The binder covers a largely helical surface on an ankyrin repeat domain-containing protein from Paenibacillus selenitireducens, where hydrophobic side chains lie among charged and polar ones. All structures and binding outcomes described here come from computation, not measurement.

Target sequence: MPVGNAHGDLERIKQLLDQEPGLINASWDWGNGDWETALGATAHMGRKDIASFLLSKGARIDLFATAMLGKIDIVIAMLTDNPNLKHSLGPHGIPLINHAEAGGDDSLTVVEYLRQ

Starting antibody Fv: VH: QVQLQQSDAELVKPGASVKISCKASGYTFTGFVMHWAKQKPEQGLEWIGYIRPKKGKTKYNEKFKGKATLTADKSSSTAYMQLNSLTSEDSAVYFCKRGLFSHWGQGTTLTVSS VL: DIQMTQSPASLSVSVGETVTITCRASENISLLLAWYQQKQGKSPQLLVYAVSILADGVPSRFSGSGSGTQYSLKINSLQSEDFGSYYCQHVDRFILTFGGGTRLEIK

Predicted complex (target, then binder):
């Protein structure tokens, strides 16, 4: 499953998507409505390499991945459109700011933006 | 409430050094970058540099490398800026500033006079 | 290095008029752009952040706009308490760049 491998195995994900390109945006329900995509898994794990690969293959960009990747303009645009997203929870109930923190130094401006 | 309280005005002689403090309260000190800026009378704002208080990482405007040294003391939630080899060109108001947009300290006036 | 050119440098206007202050960047910049008001002898105060979002307590007669290289602060129906200096600020990976400032004076 691409979701499971997005937690840490870039080479396996490449193989799976070569075989099944249609799985790029597939999601997995971990129970009680805890849905996660491959891109979403990379976002809370801080796997920029896997996230970048998935985006290059057509993964639907989302707020949590943009926060982890440090894409400040996308974060600003989405939060300006809907300020309530600042407090949103991703898969596993993980807050948006924790996704930004998972991105390390490249995402520190997003972290500060969300803290204010 | 967030507050940045700077040390008092300084009157010093050319060639001396001075250390300006900025005591933070009302927020998690290590959660934000601390910036410093210079403003001469009737002139604009000039960015000096920043410090990330958590690990002490700094970055300086090239113009101020060798002039300014930024430090932070996590236990007292205080940022410091040392200015060396002072000349009359260093006479200005100096501000600390938290993070991307706000908050600012009240400013510290430095007068370098012979 | 990103340069921010602010215009005009000074402006003399009457209460009730509409004022526009402009900052131009030397290249496309991020949306981490803010505007400050500074009264004489005081520290700068945040008016607008993220291009267009008013800071808490700022009157709705202030507005910010822009994209790419051109950004503006607009003051509708100028009030006597609005005179002072105005600065734009951009943040690029925590490097701050200030505009040169605009002194707004009552005519």
């Amino acid at each position: 499953m691409p979701v499971g491998n997005a937690h840490g195995d870039l080479e396996r994900i490449k193989q799976l998507l070569d075989q099944e390109p249609g799985l790029i945006n597939a999601s997995w329900d971990w129970g009680n409505g805890d849905w996660e995509t491959a891109l979403g898994a990379t976002a809370h794990m801080g796997r920029k390499d896997i996230a970048s690969f998935l985006l290059s293959k057509g993964a639907r960009i989302d707020l949590f991945a943009t926060a982890m990747l440090g894409k400040i303009d996308i974060v600003i645009a989405m939060l300006t459109d809907n300020p309530n997203l600042k407090h949103s929870l991703g898969p596993h109930g993980i807050p948006l700011i924790n996704h930004a923190e998972a991105g390390g130094d490249d995402s520190l401006t997003v972290v500060e933006y969300l803290r204010q | 409430q967030v507050q940045l309280q700077q040390s008092d005005a300084e009157l010093v002689k050319p060639g001396a050094s001075v250390k300006i403090s900025c005591k933070a309260s009302g927020y998690t000190f290590t959660g934000f970058v601390m910036h410093w800026a210079k403003q001469k009378p009737e002139q604009g704002l000039e960015w000096i540099g920043y410090i990330r208080p958590k690990k002490g990482k700094t970055k300086y405007n090239e113009k101020f490398k060798g002039k300014a040294t930024l430090t932070a003391d996590k236990s007292s939630s205080t940022a410091y800026m040392q200015l060396n080899s002072l000349t009359s060109e260093d006479s200005a108001v100096y501000f600390c500033k938290r993070g991307l947009f706000s908050h600012w300290g009240q400013g510290t006036t430095l007068t370098v006079s012979s | 290095d990103i340069q921010m050119t602010q215009s005009p440098a000074s402006l003399s206007v009457s209460v009730g008029e509409t004022v526009t202050i402009t900052c131009r960047a030397s290249e496309n910049i991020s949306l981490l752009l803010a505007w400050y008001q500074q009264k004489q002898g005081k520290s700068p105060q945040l008016l607008v952040y993220a291009v267009s979002i008013l800071a808490d307590g700022v009157p709705s007669r202030f507005s910010g706009s822009g994209s790419g290289t051109q950004y503006s602060l607009k003051i509708n129906s100028l009030q006597s308490e609005d005179f002072g200096s105005y600065y734009c600020q951009h943040v690029d990976r925590f490097i701050l760049t200030f505009g040169g400032g605009t002194r707004l004076e009552i005519k």

Binder residues are prefixed HC (heavy chain) or LC (light chain) and numbered sequentially along each chain. Unprefixed residues belong to the target.

One stretch of the surface carries I72, D73, I76 and T80. Another carries L108, T109, E112, Y113 and R115, flanked by the loop residues D105 and Q116. The heavy chain lies over the second stretch, while the light chain spans both. Each trial modifies the working design, meaning the best design so far.

## Trial 1

HC R52→Y replaces a CDR-H2 arginine that forms a salt bridge with D105 and rests against L108. The change is computed to be neutral and is not kept. Tyrosine retains the L108 contact and HC K55 takes over the pairing with D105, which may offset the lost bridge.

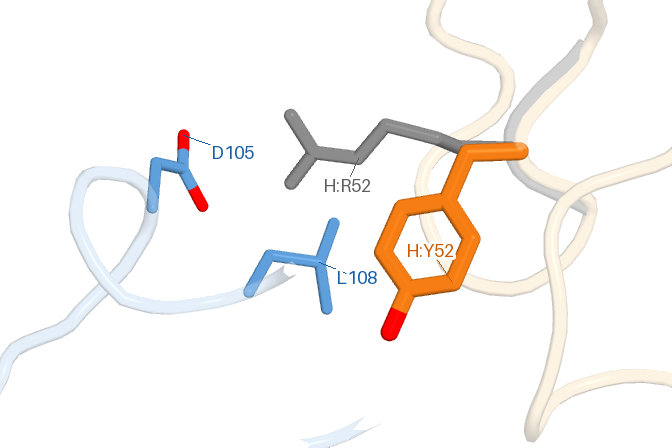
HC R52→Y near D105 and L108, with the old side chain in gray, the new one in orange and target residues in blue. Each close-up shows one of several predicted models, with close polar atoms joined by dashes; a bond that most other predictions lack is treated as absent in the text.

## Trial 2

HC G31→D + HC R52→Y + HC K54→A combines the same tyrosine with changes at a CDR-H1 glycine, which has a backbone hydrogen bond to R115, and a CDR-H2 lysine without steady target contact. The combination is computed to be favorable and becomes the working design.

HC D31 keeps the backbone bond and adds packing and a salt bridge with R115. HC Y52 meets L108, HC K55 pairs with D105, and HC A54 makes no lasting contact. The new charge pair at R115 is the likeliest source of the gain, although the aspartate is not tested alone.

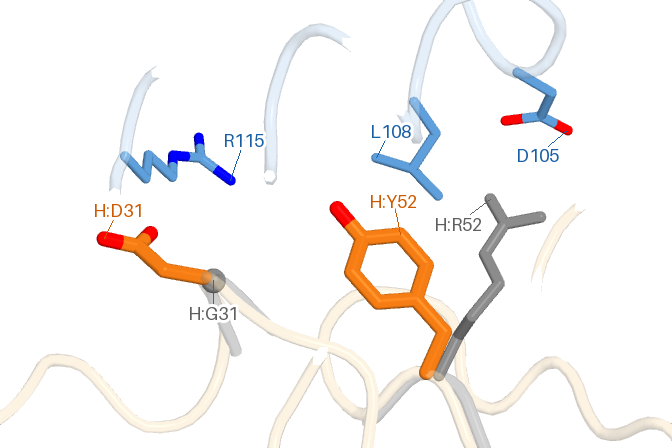
HC G31→D and HC R52→Y with D105, L108 and R115.

## Trial 3

HC K57→R alters a CDR-H2 lysine that only grazes D105. With a result computed to be neutral, lysine stays. The arginine forms a salt bridge with D105, but HC K55 already engages that carboxylate, so a second partner may add little.

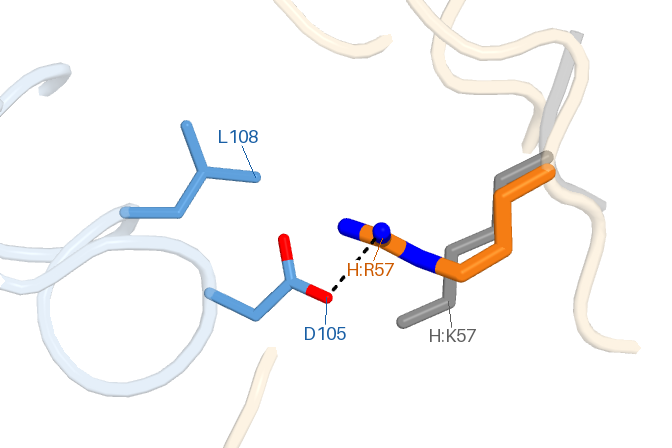
HC K57→R beside D105 and L108.

## Trial 4

HC D31→N + HC L100→M + LC L32→I involves three loops. HC D31 pairs with R115, HC L100 in CDR-H3 lies against E112 and Y113 with a backbone bond to E112, and LC L32 in CDR-L1 covers I72 and I76. The set is computed to be unfavorable and is dropped.

Methionine adds contact with T109, but asparagine loses the R115 salt bridge and isoleucine no longer reaches I76. Either loss could outweigh the added packing.

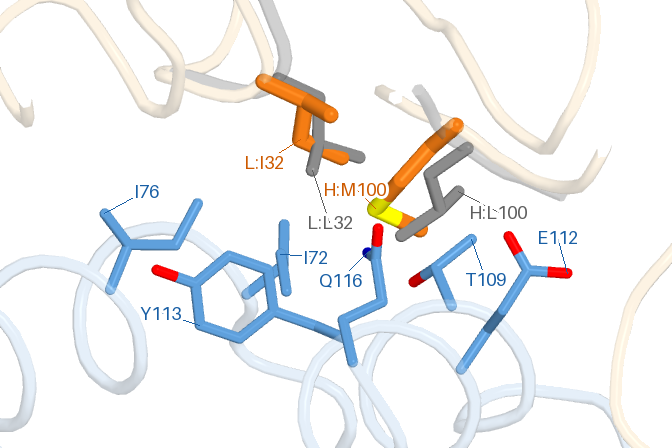
HC L100→M and LC L32→I with I72, I76, T109, E112, Y113 and Q116.

## Trial 5

HC V33→H replaces a CDR-H1 valine whose only steady contact in the working design is a backbone hydrogen bond to E112. This single change is computed to be favorable and is carried forward.

Histidine preserves that bond, adds a side-chain hydrogen bond to E112, and fits against L108 and E112. The backbone bond from HC L100 to E112 is lost. A ring offering both a packing surface and a hydrogen-bond donor apparently more than compensates.

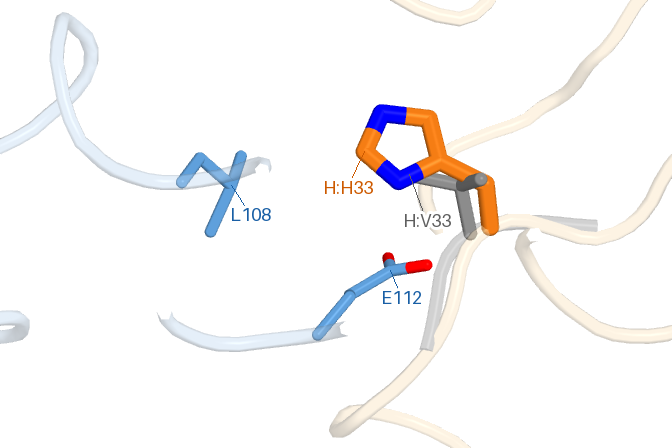
HC V33→H beside L108 and E112.

## Trial 6

HC D31→E lengthens the acidic side chain paired with R115. The computed effect is negligible, and aspartate remains. Glutamate reproduces the backbone bond, packing and salt bridge, suggesting that either acid suits this position.

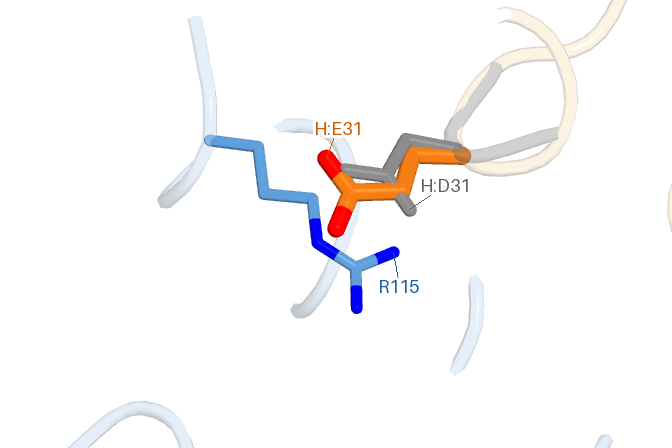
HC D31→E beside R115.

## Trial 7

In HC Y52→L + LC L31→M + LC F94→I, the outgoing tyrosine touches L108. LC L31 in CDR-L1 contacts D73 and I76, with a backbone bond to D73, and LC F94 in CDR-L3 spans L108, T109 and E112. Together the changes are computed to be unfavorable, and none is kept.

Methionine preserves its position's contacts, but HC L52 leaves L108 and LC I94 misses E112. The salt bridges of HC D31 and HC K55 disappear, while HC K57 picks up D105 and LC L32 reaches T109. Replacing both aromatic rings with smaller side chains plausibly leaves the helix less well covered.

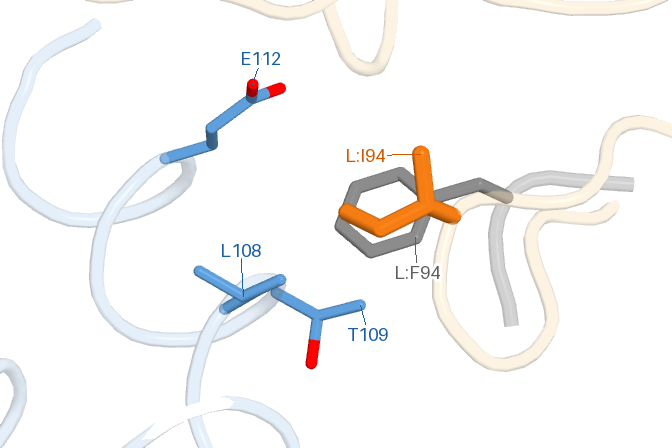
LC F94→I with L108, T109 and E112.

## Trial 8

LC L32→S + LC Y49→D + LC F94→Y alters the leucine over I72 and I76, a framework tyrosine that skims Y113, and the phenylalanine across L108, T109 and E112. Computed to be strongly unfavorable, the variant is discarded. It cannot be placed reliably on the target, so its contacts are unknown. All three changes add polarity, which may suit these hydrophobic patches poorly.

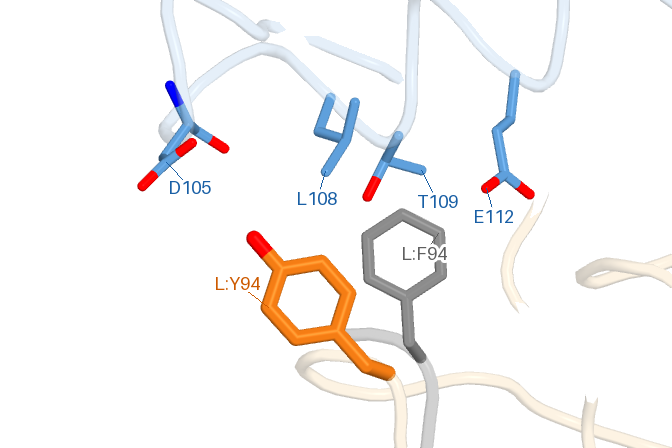
LC F94→Y, overlaid on the earlier design's pose, with D105, L108, T109 and E112.

## Trial 9

HC G99→R + HC L100→I + LC L31→V changes a CDR-H3 glycine in faint contact with E112, its neighbor on E112 and Y113, and the leucine on D73 and I76. The outcome is computed to be highly unfavorable, and the working design stands. No dependable binding geometry emerges. Crowding by arginine in the space of a glycine is one possibility, and poor fit of the β-branched side chains is another.

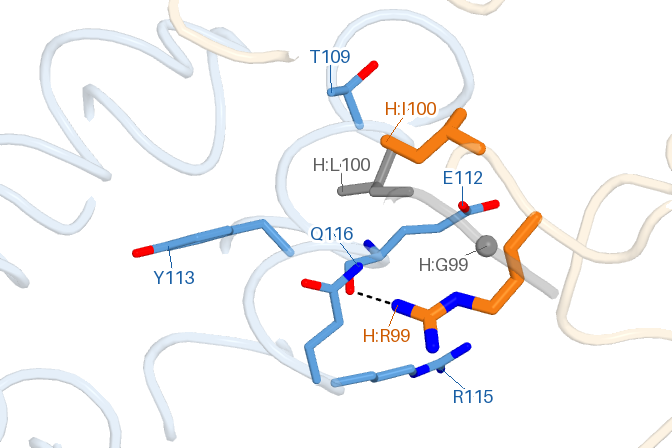
HC G99→R and HC L100→I with T109, E112, Y113, R115 and Q116.

## Trial 10

HC L100→P acts alone on the leucine against E112 and Y113. Proline is computed to be unfavorable and is not adopted. It touches E112 and Q116 but leaves Y113, and LC F94 loses E112. Its compact ring probably lacks leucine's reach and may also constrain the loop.

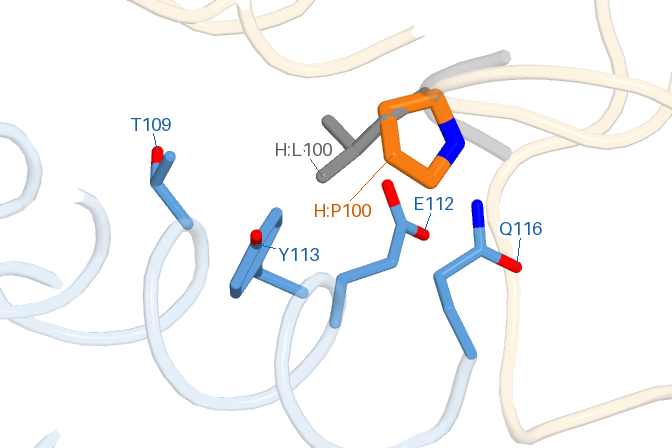
HC L100→P with T109, E112, Y113 and Q116.

## Trial 11

HC D31→E + HC F32→Q + LC F94→I replaces the acidic partner of R115, a CDR-H1 ring against E112 and R115, and the ring across L108, T109 and E112. This set is computed to be strongly unfavorable and is rejected.

HC E31 still touches R115 but without the salt bridge or backbone bond, HC Q32 merely brushes the target, and LC I94 misses E112. HC H33 and HC Y52 both lose L108. Since the glutamate alone is neutral, removal of one or both rings is the more likely cause.

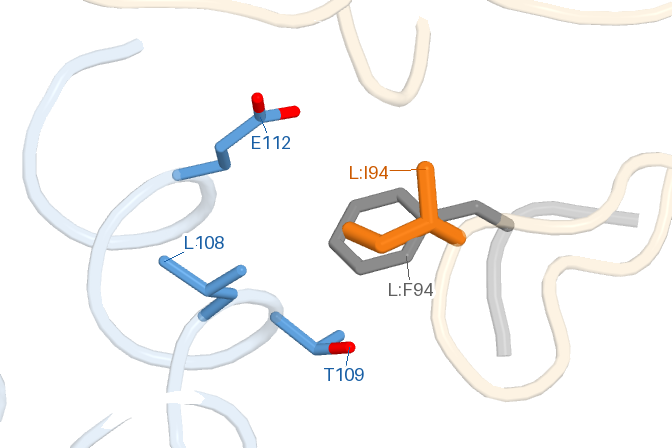
LC F94→I beside L108, T109 and E112.

## Trial 12

LC I53→Q puts a polar side chain at a CDR-L2 position resting on T80. The exchange is computed to make no appreciable difference, so isoleucine stays. Glutamine also lies against T80, suggesting that this contact does not need a hydrophobic partner.

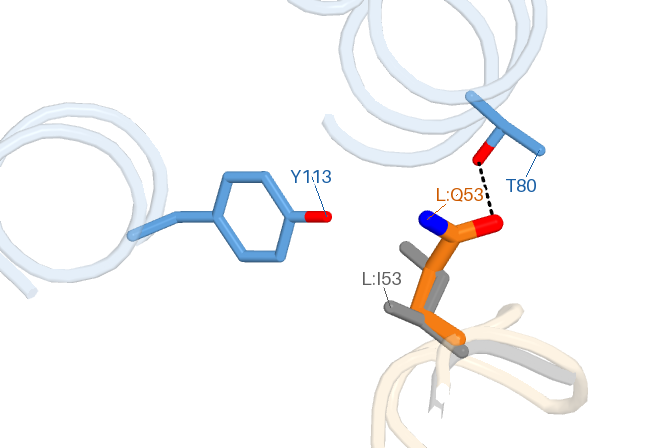
LC I53→Q with T80 and Y113.

## Trial 13

HC F32→L exchanges the ring against E112 and R115 for an aliphatic side chain. It is computed to be neutral and is not carried forward. Leucine holds E112 and gives up R115, so the ring's contact with R115 appears dispensable.

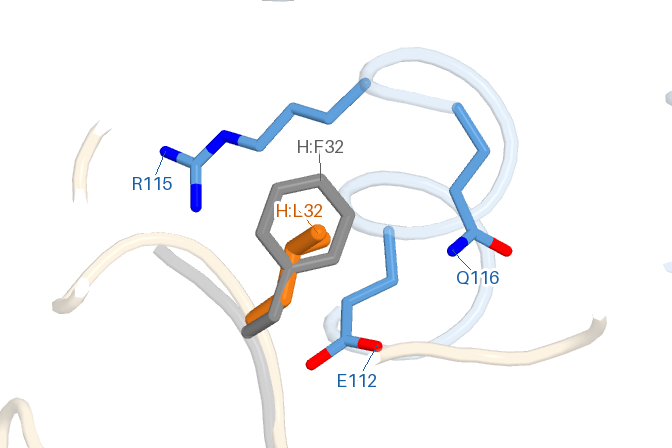
HC F32→L with E112, R115 and Q116.

## Trial 14

HC Y52→N + LC S30→G + LC L31→K alters the tyrosine on L108, a CDR-L1 serine that grazes I72 and D73, and the leucine on D73 and I76. The variant is set aside, being computed to be highly unfavorable. Its placement is too uncertain to assign contacts. Lysine might seem a match for D73, but any attraction may be outweighed by lost hydrophobic packing or a more flexible loop.

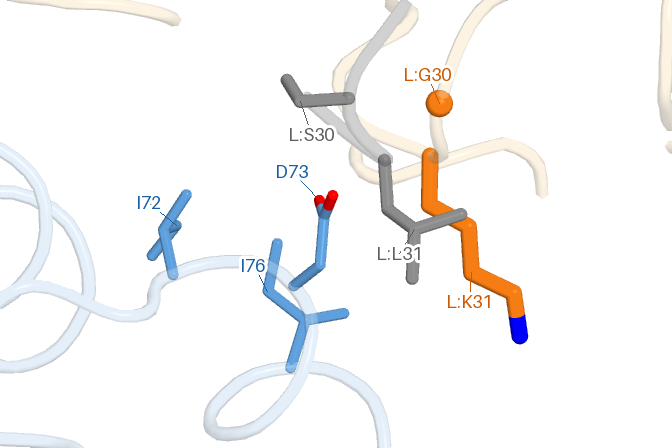
LC S30→G and LC L31→K with I72, D73 and I76.

## Trial 15

HC L100→D + LC Y49→W + LC A50→L changes three neighbors of Y113. HC L100 also contacts E112, LC Y49 makes only glancing contact, and LC A50 in CDR-L2 also meets I76. The combination is computed to be strongly unfavorable and is not kept. No reliable complex is obtained. Aspartate could be repelled by E112, and the larger light-chain residues could crowd Y113.

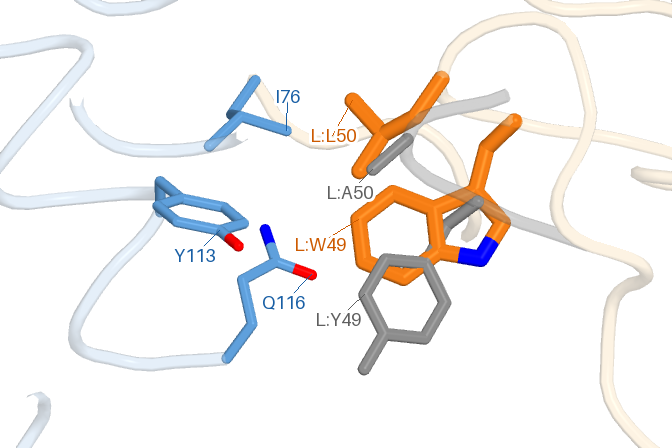
LC Y49→W and LC A50→L with I76, Y113 and Q116.

## Trial 16

HC S102→Q + LC L31→Y + LC I53→D involves a CDR-H3 serine without steady target contact, the leucine on D73 and I76, and the isoleucine on T80. The net effect is computed to be neutral, leaving the working design unchanged.

HC Q102 stays clear of the target, LC Y31 keeps the leucine's contacts, and LC D53 adds a hydrogen bond to T80. LC L32 gains T109, while LC A50 loses Y113. These positions seem tolerant, though gains and losses may cancel.

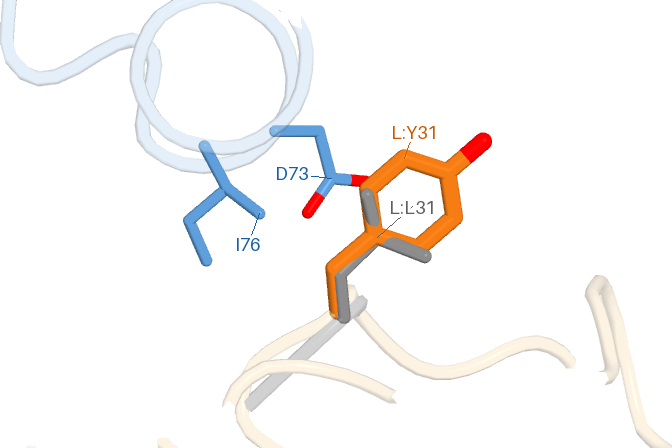
LC L31→Y beside D73 and I76.

## Trial 17

LC A50→L, now alone, enlarges the alanine against I76 and Y113. The larger residue is computed to be unfavorable, and alanine is retained. Leucine keeps both contacts, but HC F101 in CDR-H3 loses Y113 and LC I53 loses T80. The extra bulk probably pushes neighboring binder residues off the target.

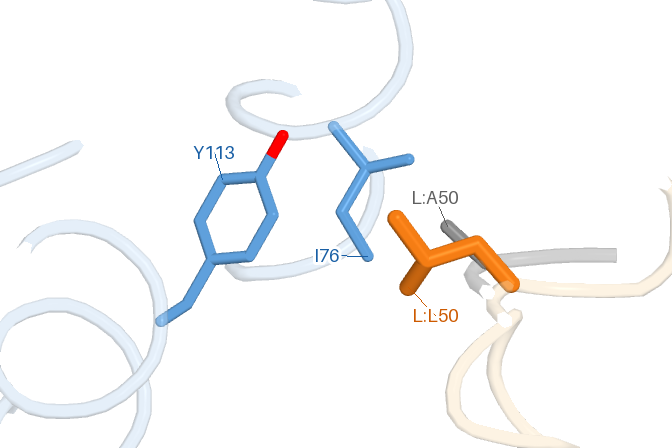
LC A50→L beside I76 and Y113.

## Trial 18

HC F32→N + HC H33→K + LC S30→L replaces the ring on E112 and R115, the histidine that touches L108 and bonds to E112, and the serine near I72 and D73. These changes are computed to be highly unfavorable and are dropped. Without a trustworthy model of the complex, contacts cannot explain the result, though disrupted CDR-H1 packing around E112 is plausible.

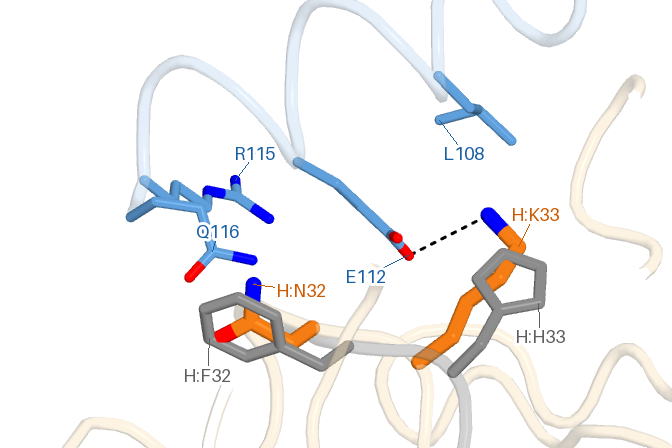
HC F32→N and HC H33→K with L108, E112, R115 and Q116.

## Final design

The best design carries HC G31→D + HC V33→H + HC R52→Y + HC K54→A, from trials 2 and 5. It is computed to be far more favorable than the start, and its interface is predicted with confidence.

Final sequence: VH: QVQLQQSDAELVKPGASVKISCKASGYTFTDFHMHWAKQKPEQGLEWIGYIYPAKGKTKYNEKFKGKATLTADKSSSTAYMQLNSLTSEDSAVYFCKRGLFSHWGQGTTLTVSS VL: DIQMTQSPASLSVSVGETVTITCRASENISLLLAWYQQKQGKSPQLLVYAVSILADGVPSRFSGSGSGTQYSLKINSLQSEDFGSYYCQHVDRFILTFGGGTRLEIK

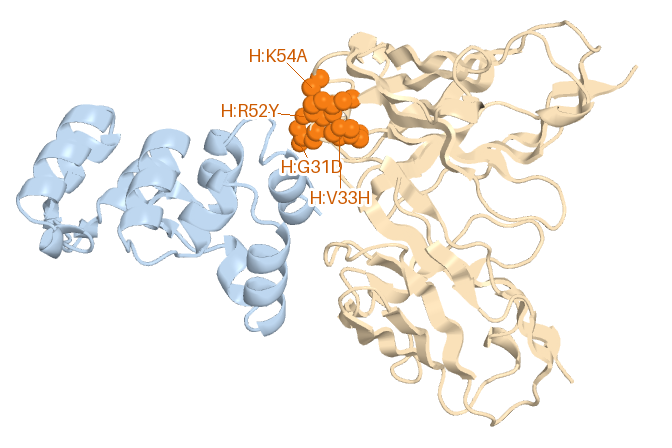
The whole final complex, with the target in pale blue, the binder in pale orange and side chains that differ from the start as orange spheres.

## What the predictions favor

The modelled interface centers on the helix from L108 to R115. In CDR-H1, the predictions favor an acid at HC 31 for R115, phenylalanine or leucine at HC 32 against E112, and histidine at HC 33 to bond with E112 while touching L108. HC Y52 and LC F94 also cover L108, with the latter extending to T109 and E112. HC K55 pairs with D105, and a second basic partner brings no predicted gain.

Around Y113, the predictions favor HC L100 beside HC F101, with a small residue at LC 50. LC L31 and LC L32 cover the patch around I72 and I76. Tyrosine appears acceptable at LC 31, as do polar residues at LC 53.

The clearest changes to avoid are proline at HC 100 and leucine's bulk at LC 50, each computed to be unfavorable alone. The predictions also disfavor making several packing residues smaller or more polar at once, although those trials do not single out a position.